A helical surface rich in glutamines and charged side chains is awkward to grip, because its polar groups are already well served by water and a binder must repay whatever hydration it displaces. The site on FliT, a flagellar protein from Gammaproteobacteria, posed this problem, with only a few leucines, an isoleucine and an alanine among its polar residues. The binder was a nanobody, numbered here sequentially rather than by an antibody scheme. Nothing was tested at the bench: all structures and binding outcomes were computed.

Target sequence: MSKPENHDKSITDQWISWKKILDASQQLVQLAEQKNWSRLERLQQDRDQLIEQFFLAQPHPELISKIQSDIKTICDQDRKIIQMVEKNREQLGAEAQRLKSMKNRIQQYVSTEKS

Starting nanobody: QVQLVESGGGSVQAGGSLRLSCVASGDLSSFNAVGWFRQAPGKEREGVAALDVGDGSTYYADSVKGRFTVSLDNAKNTVYLQMNSLKPEDTALYYCAAMKRRGFTLFYAEDYDYWGQGTQVTVSA

A model of the two together, with the target as the first chain:
């Protein structure tokens, strides 16, 4: 049903679809900077699905060079996002440890007072 | 029907500042996003800054990040764009836009349902 339409897409339609992928990738970086993880996860899934859909048809030859360059940019952006996620996990782990230590000190204080 | 009216454009020298305002005739708090786009003569319209109304997150074009700030005042039903350290490359017609239904990204213009008429910003060297 949709396969013949994908083969016949105009260069303008392919460019519009590719622009959406690029815009999503740039927005993902800024969502990570803002620690908006729930929006980041949702947009990442939608972008990756759009990437899969885009490559169901052969890209127009006039777009191939730009697509290849943009893929390198997307990969660099995803690498930065991964680094920000890892840093956030380390911060949360450290915060959780401090909260555990405070809870234990409070519990020890309460136990000593009762005895 | 929601109408958007931009103001605050003008001419400034490079390094200057301007604050654009966009007053809406409808309640902007019911929207999913509000944003600013711009178009220079002979160029494609591009996203500049946008704000997710639901969670307050913001998004900026790389060319303006750190210099421009988008904000929303729900009480005044007004979207602002504070533009600092202006460059001649920022010269363009600036449009306010509002997205009623959830879109794919904040910079995809086709997802914006309502548009202002635009306000001119001119930055001289």
């Amino acid at each position: 049903m949709s396969k013949p339409e994908n083969h016949d897409k105009s260069i303008t339609d392919q460019w519009i679809s590719w622009k959406k992928i690029l815009d999503a990738s740039q927005q993902l970086v800024q969502l990570a900077e803002q620690k908006n993880w729930s929006r980041l996860e949702r947009l990442q899934q939608d972008r990756d699905q759009l990437i899969e859909q885009f490559f169901l048809a052969q890209p127009h030859p006039e777009l191939i060079s730009k697509i290849q360059s943009d893929i390198k940019t997307i990969c660099d952006q995803d690498r930065k996002i991964i680094q920000m996620v890892e840093k956030n996990r380390e911060q949360l782990g450290a915060e959780a440890q401090r909260l555990k230590s405070m809870k234990n000190r409070i519990q020890q204080y309460v136990s000593t007072e009762k005895s | 029907q929601v109408q958007l009216v931009e103001s605050g454009g003008g001419s400034v020298q490079a390094g200057g500042s301007l604050r654009l305002s966009c007053v809406a005739s409808g309640d902007l708090s019911s929207f999913n996003a509000v944003g600013w786009f711009r178009q220079a003569p002979g160029k494609e319209r591009e996203g500049v800054a946008a704000l997710d109304v639901g969670d307050g997150s913001t998004y900026y074009a790389d060319s303006v990040k750190g210099r421009f700030t988008v904000s929303l005042d729900n009480a005044k039903n007004t979207v602002y764009l504070q533009m600092n350290s202006l460059k001649p490359e920022d010269t363009a017609l600036y449009y306010c836009a509002a997205m009623k239904r959830r879109g794919f990204t904040l910079f995809y213009a086709e997802d914006y349902d309502y548009w202002g008429q635009g306000t001119q910003v001119t930055v001289s060297a």

At the start, the nanobody's CDR2 and nearby framework met target residues from Q26 to R39, while CDR3 lay against K20, D23, A24, Q27, D46 and L50. Each mutant was compared with the parent sequence, meaning the best design up to that point. Edits always refer to the nanobody.

F104→Y, in CDR3, underperformed in silico. The phenylalanine had rested against the target's K20, A24, D46 and L50, whereas tyrosine kept only D46 and L50. The added hydroxyl probably made the ring a poorer fit for this partly nonpolar patch.

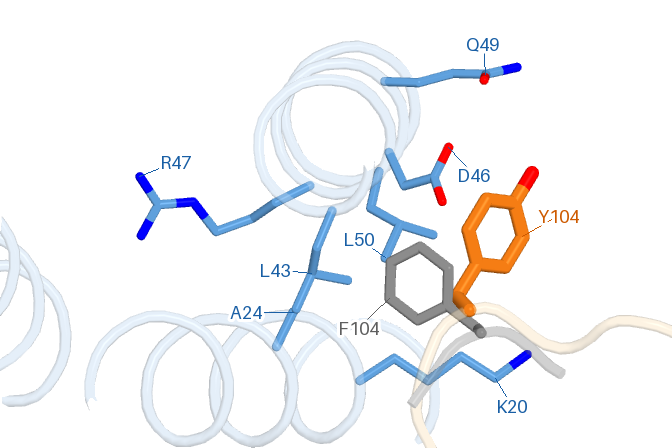
F104→Y near target K20, A24, D46 and L50, with the old side chain gray, the new one orange and target residues blue. Only one of the repeated predictions is pictured each time, with dashes for its possible hydrogen bonds; some don't hold up in repeat predictions, and the text doesn't count them.

The CDR3 mutant F104→P + F107→W + Y108→Q underperformed by a wide margin, yielding no reliable model of the complex. It removed both the aromatic ring at 104 and the tyrosine lying on target K20, while F107 had made no stable contact. Proline also constrains the backbone, so several causes were possible.

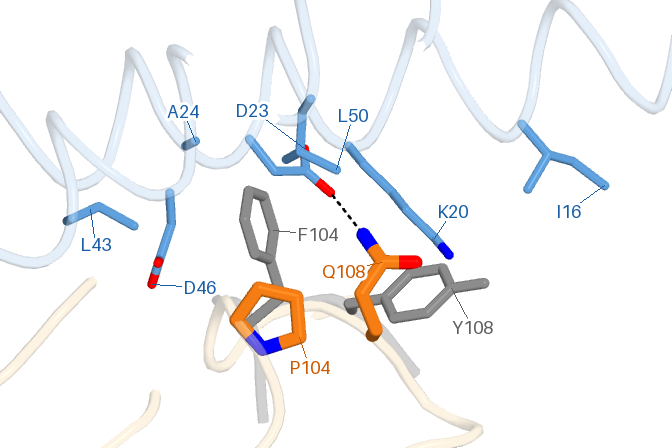
F104→P and Y108→Q near target K20, D23, A24 and L50.

With S57→Q + F104→D + T105→Q, the design fell far behind its parent and could not be placed with confidence. S57 in CDR2 had only grazed target L31, Q34 and N36, and T105 had touched D23 and A24. Aspartate at 104 might have been repelled by target D46, though that edit was not isolated.

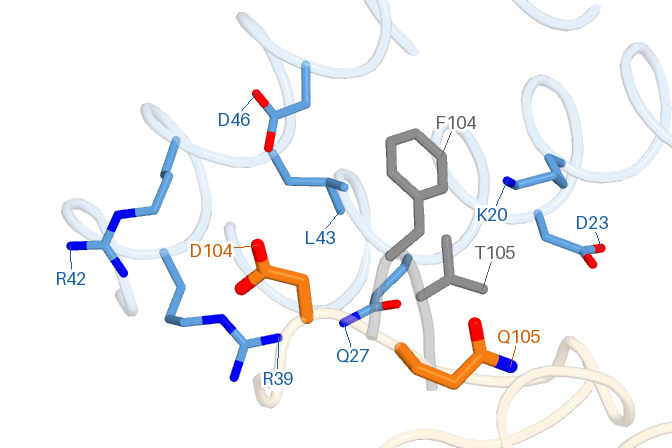
F104→D and T105→Q overlaid on the parent's pose, near target K20, D23 and D46.

The single CDR2 edit Y59→K underperformed severely, leaving the binding mode uncertain. Tyrosine had hydrogen-bonded to target Q26 and lain across Q26, Q27 and Q30. A flexible, charged lysine was presumably a poor cover for these neutral side chains.

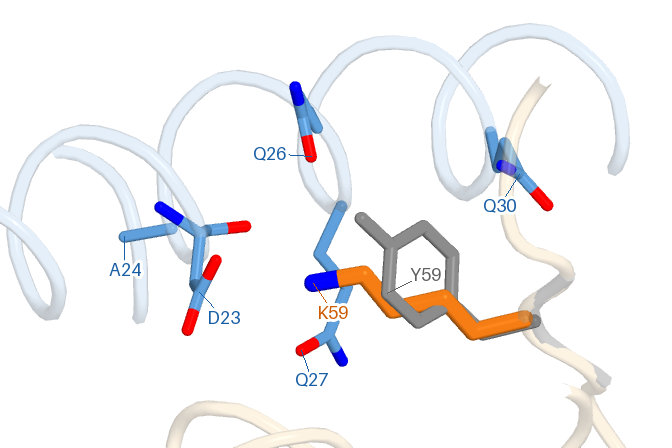
Y59→K overlaid on the parent's pose, near target Q26, Q27 and Q30.

T58→Q + Y108→E also did much worse in silico, with no dependable pose. T58 had bonded to target Q34 through its backbone, and Y108 had leaned on K20. Glutamate near a lysine looks attractive on paper, but any such benefit failed to carry this pair.

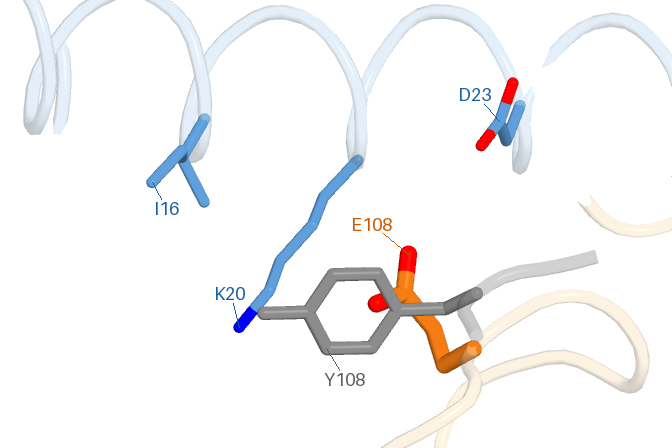
Y108→E near target I16, K20 and D23.

F104→K + T105→R underperformed heavily, and no trustworthy complex emerged. Two long cations replaced residues that had packed around target A24. They might have paired with D23 or D46, but they also stood to crowd target K20 with like charge and to cover L50 poorly.

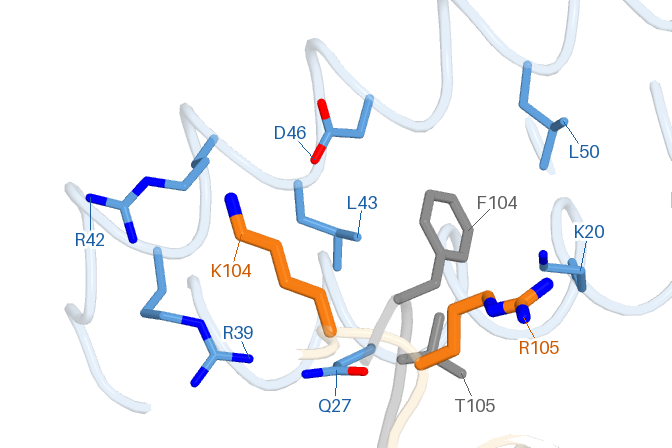
F104→K and T105→R overlaid on the parent's pose, near target K20, R39, D46 and L50.

S57→V + Y59→I outperformed the starting design in silico and became the parent sequence. Where serine had hardly made contact, valine packed against target L31, N36 and R39. Isoleucine gave up the hydrogen bond to Q26 but stayed on Q27 and Q30, and the nanobody's T105 gained contact with Q27. Compact, branched side chains may have seated CDR2 more snugly, although the credit belonged to the pair.

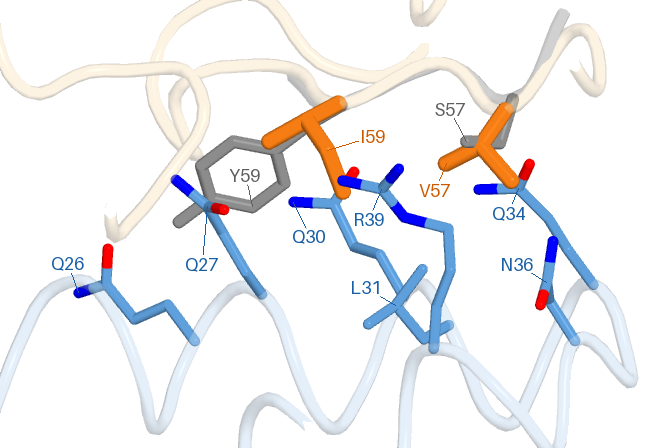
S57→V and Y59→I near target Q27, Q30, L31, N36 and R39.

I59→L + T105→A greatly underperformed this new parent, giving no secure placement. I59 had covered target Q27 and Q30, and T105 had touched A24 and Q27. Leucine branches farther from the backbone than isoleucine, and alanine is smaller than threonine, so either could have loosened the packing around Q27.

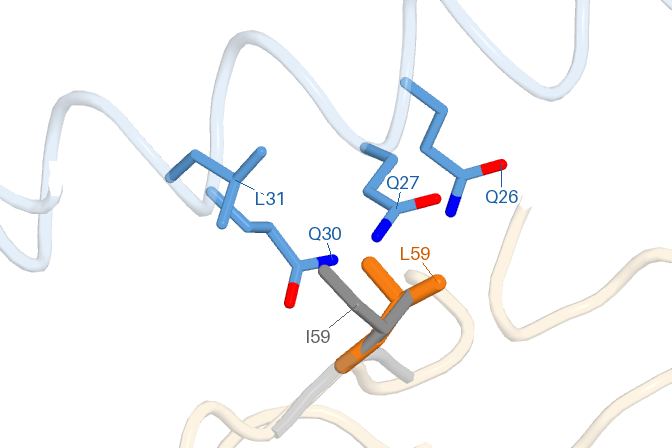
I59→L near target Q26, Q27, Q30 and L31.

For I59→Y + R101→K + L106→F, the computed result was much poorer and the pose unresolved. The mutant put the original tyrosine back over target Q27 and Q30 and added a ring at 106, whose backbone had bonded to Q27. R101 had held no lasting contact. The old contacts did not reveal which edit was responsible.

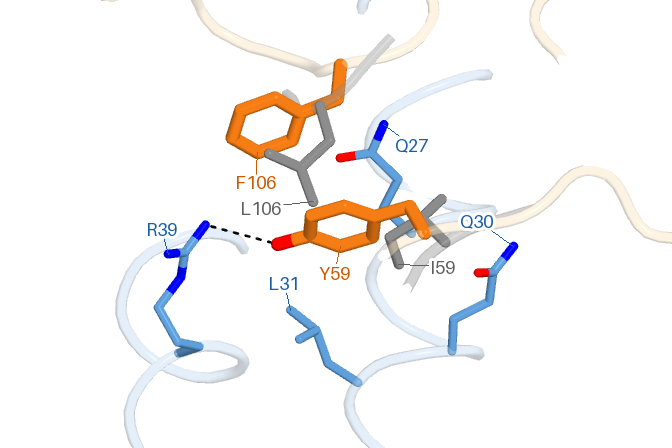
I59→Y and L106→F near target Q27, Q30, L31 and R39.

D55→W + T58→D + Y108→E underperformed drastically, without a credible model of the interface. D55 in CDR2 had hydrogen-bonded to target N36, a role that bulky tryptophan was unlikely to fill. The other two edits placed acids at the residues that had met Q34 and K20, so three contacts were put at risk together.

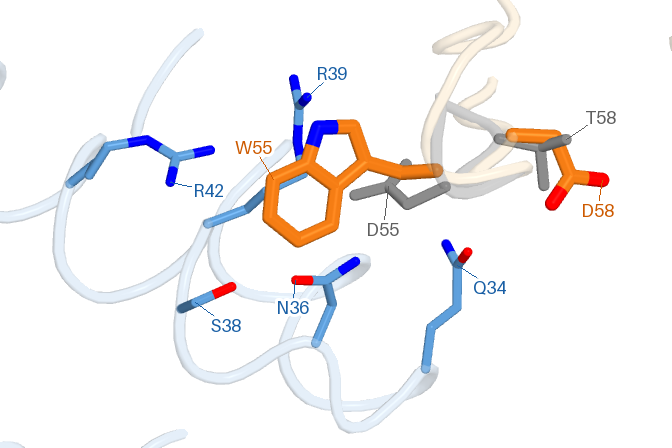
D55→W and T58→D overlaid on the parent's pose, near target Q34, N36 and R39.

On its own, L106→A fared far worse than the parent in silico, and its orientation on FliT was uncertain. The leucine's hydrogen bond to target Q27 came from the backbone, which alanine shares, so the contact alone did not explain the loss. With the rest of this loop unchanged, the side chain may have helped hold that backbone in place.

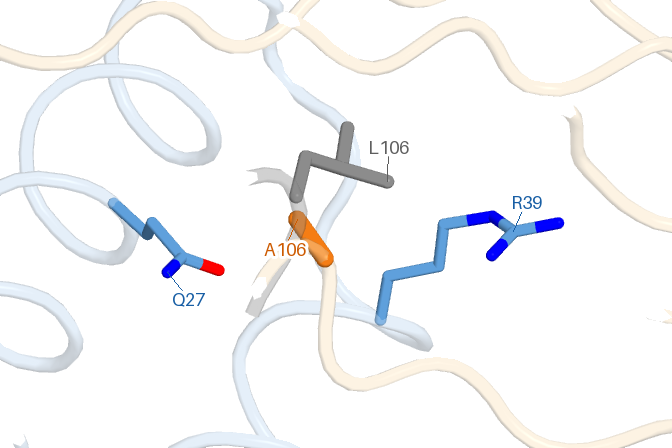
L106→A near target Q27 and R39.

D55→S + L106→Y underperformed by a long way and produced no firm pose. Serine removed the carboxylate that had bonded to target N36, along with a negative charge near R39, while tyrosine added bulk beside Q27. This mutant alone could not separate the two effects.

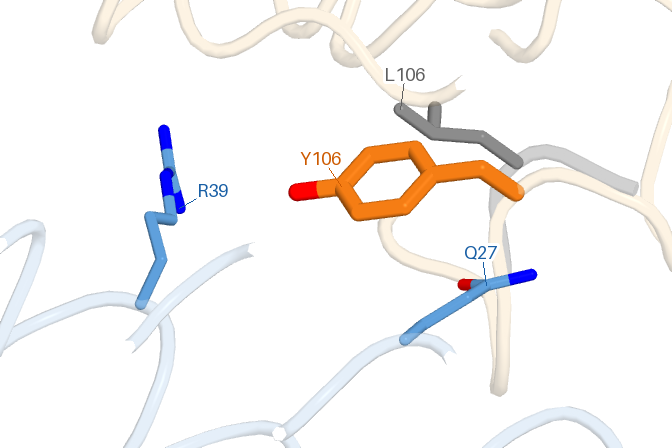
L106→Y near target Q27 and R39.

The pair D55→L + F104→L likewise fell well short in silico, with no reliable docking. Leucine at 55 could not reproduce the side-chain hydrogen bond to target N36. At 104 it remained hydrophobic, but perhaps lacked the breadth of the ring that had spanned K20, A24, L43, D46 and L50.

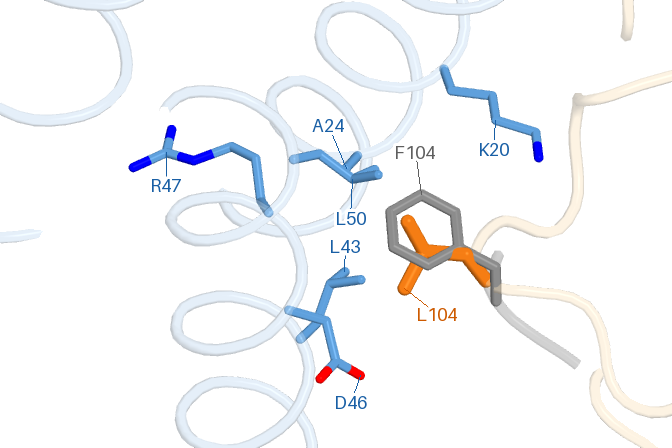
F104→L near target K20, A24, L43, D46 and L50.

L106→Q underperformed sharply, leaving the complex poorly defined. Glutamine could in principle have kept the backbone bond to target Q27 and added another through its amide. A flexible polar side chain may instead have favored water and given the loop little support.

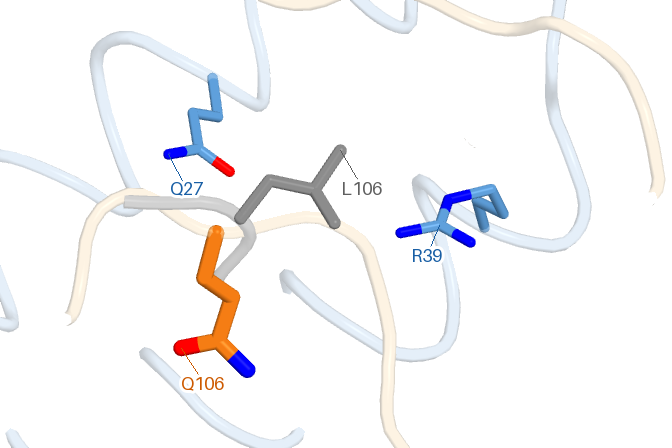
L106→Q overlaid on the parent's pose, near target Q27 and R39.

L106→Y outperformed the parent sequence in silico and replaced it. Tyrosine kept the backbone bond to target Q27 and also packed against that residue, plausibly steadying the loop. Elsewhere, the nanobody's E44, D62 and R102 gained contact with target K3, Q26 and R42 respectively, while F104 lost L43. Since tyrosine helped here, D55→S was the likely liability when the two had been combined.

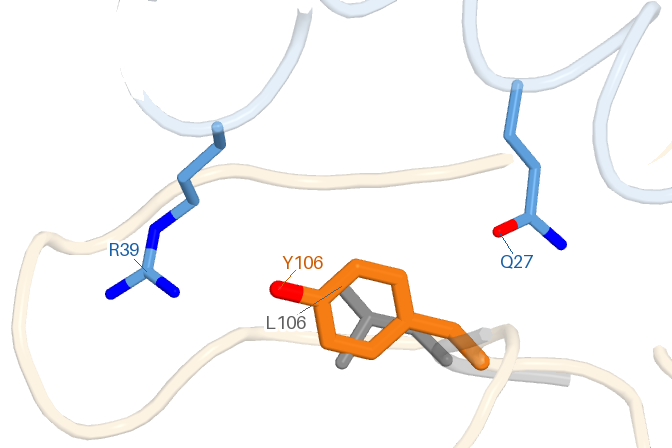
L106→Y near target Q27 and R39.

Y106→A + Y108→V + A109→P outperformed that design in turn and was carried forward. A106 still packed on target Q27, but its backbone now bonded to D23. V108 touched K19, K20 and D23, where tyrosine had reached only K20. The nanobody's F104 regained L43 and formed a backbone bond to Q27, and T105 met K20. Three contacts were lost: E44 with target K3, D55 with N36, and V57 with L31.

P109 made no stable contact but may have stiffened the loop in a rearranged shape. Alanine at 106 had done badly as a lone edit, so its value appeared to depend on its neighbors.

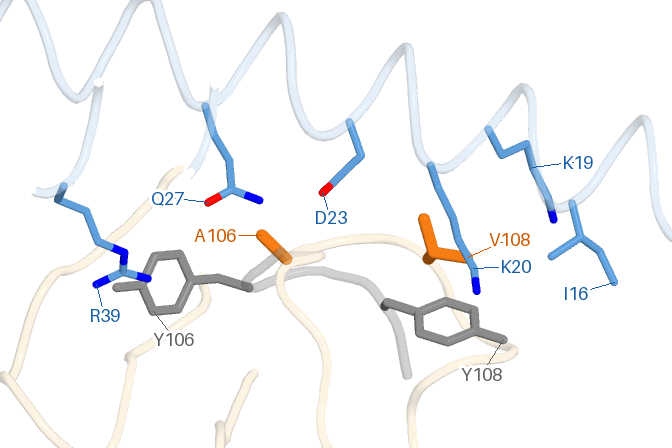
Y106→A and Y108→V near target K19, K20, D23 and Q27.

R101→K + A106→G + V108→F underperformed markedly in silico and lost any well-defined pose. Glycine may have loosened the backbone that bonded to target D23, and phenylalanine may not have fitted where valine lay among K19, K20 and D23. R101 again had no regular contact to lose, and none of the edits was isolated.

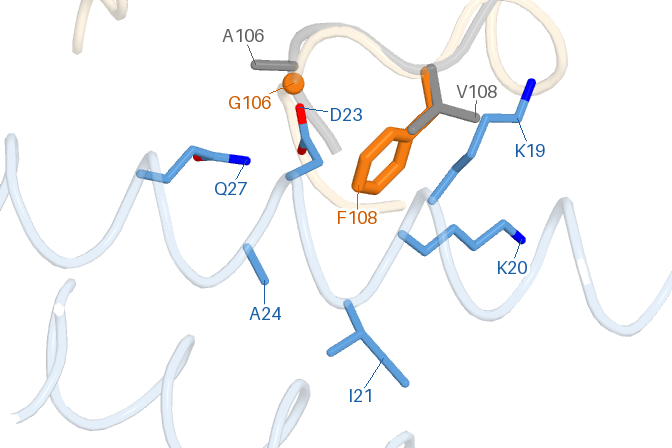
A106→G and V108→F overlaid on the parent's pose, near target K19, K20, D23 and Q27.

The best design overall therefore carried S57→V + Y59→I + L106→A + Y108→V + A109→P. It far outperformed the starting nanobody in silico, and its interface was predicted with confidence.

Final nanobody: QVQLVESGGGSVQAGGSLRLSCVASGDLSSFNAVGWFRQAPGKEREGVAALDVGDGVTIYADSVKGRFTVSLDNAKNTVYLQMNSLKPEDTALYYCAAMKRRGFTAFVPEDYDYWGQGTQVTVSA

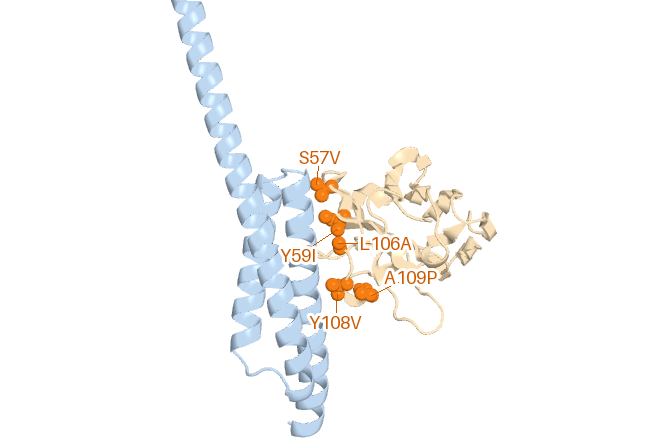
The final complex, with FliT pale blue, the nanobody pale orange and the side chains that differ from the start as orange spheres.

For this target, the predictions favored nonpolar packing framed by backbone hydrogen bonds and complementary charges. The nanobody's F104 covered target A24, L43, D46 and L50, and every mutant that replaced it did worse, even with tyrosine alone. In CDR2, the models preferred the branched pair V57 and I59, with the latter lying on target Q27 and Q30. In CDR3, position 106 depended on context: tyrosine suited the original loop, whereas alanine suited the loop bearing V108 and P109.

Around these residues, the nanobody's backbone bonded to target Q34 from T58, to Q30 from Y60, to Q27 from F104, and to D23 from A106 and F107. Its D52 and D55 formed salt bridges with target R39, as did K65 with E33, E110 with K19 and D111 with K20. The predictions favored keeping the acid at 55 and disfavored lysine at 59 and glutamine at 106. Mutants with new charges at 58, 104, 105 or 108 also fared badly, although only combinations were tried. Even on so polar a surface, the modelled gains came with better packing, and no mutant that added a charge improved on its parent.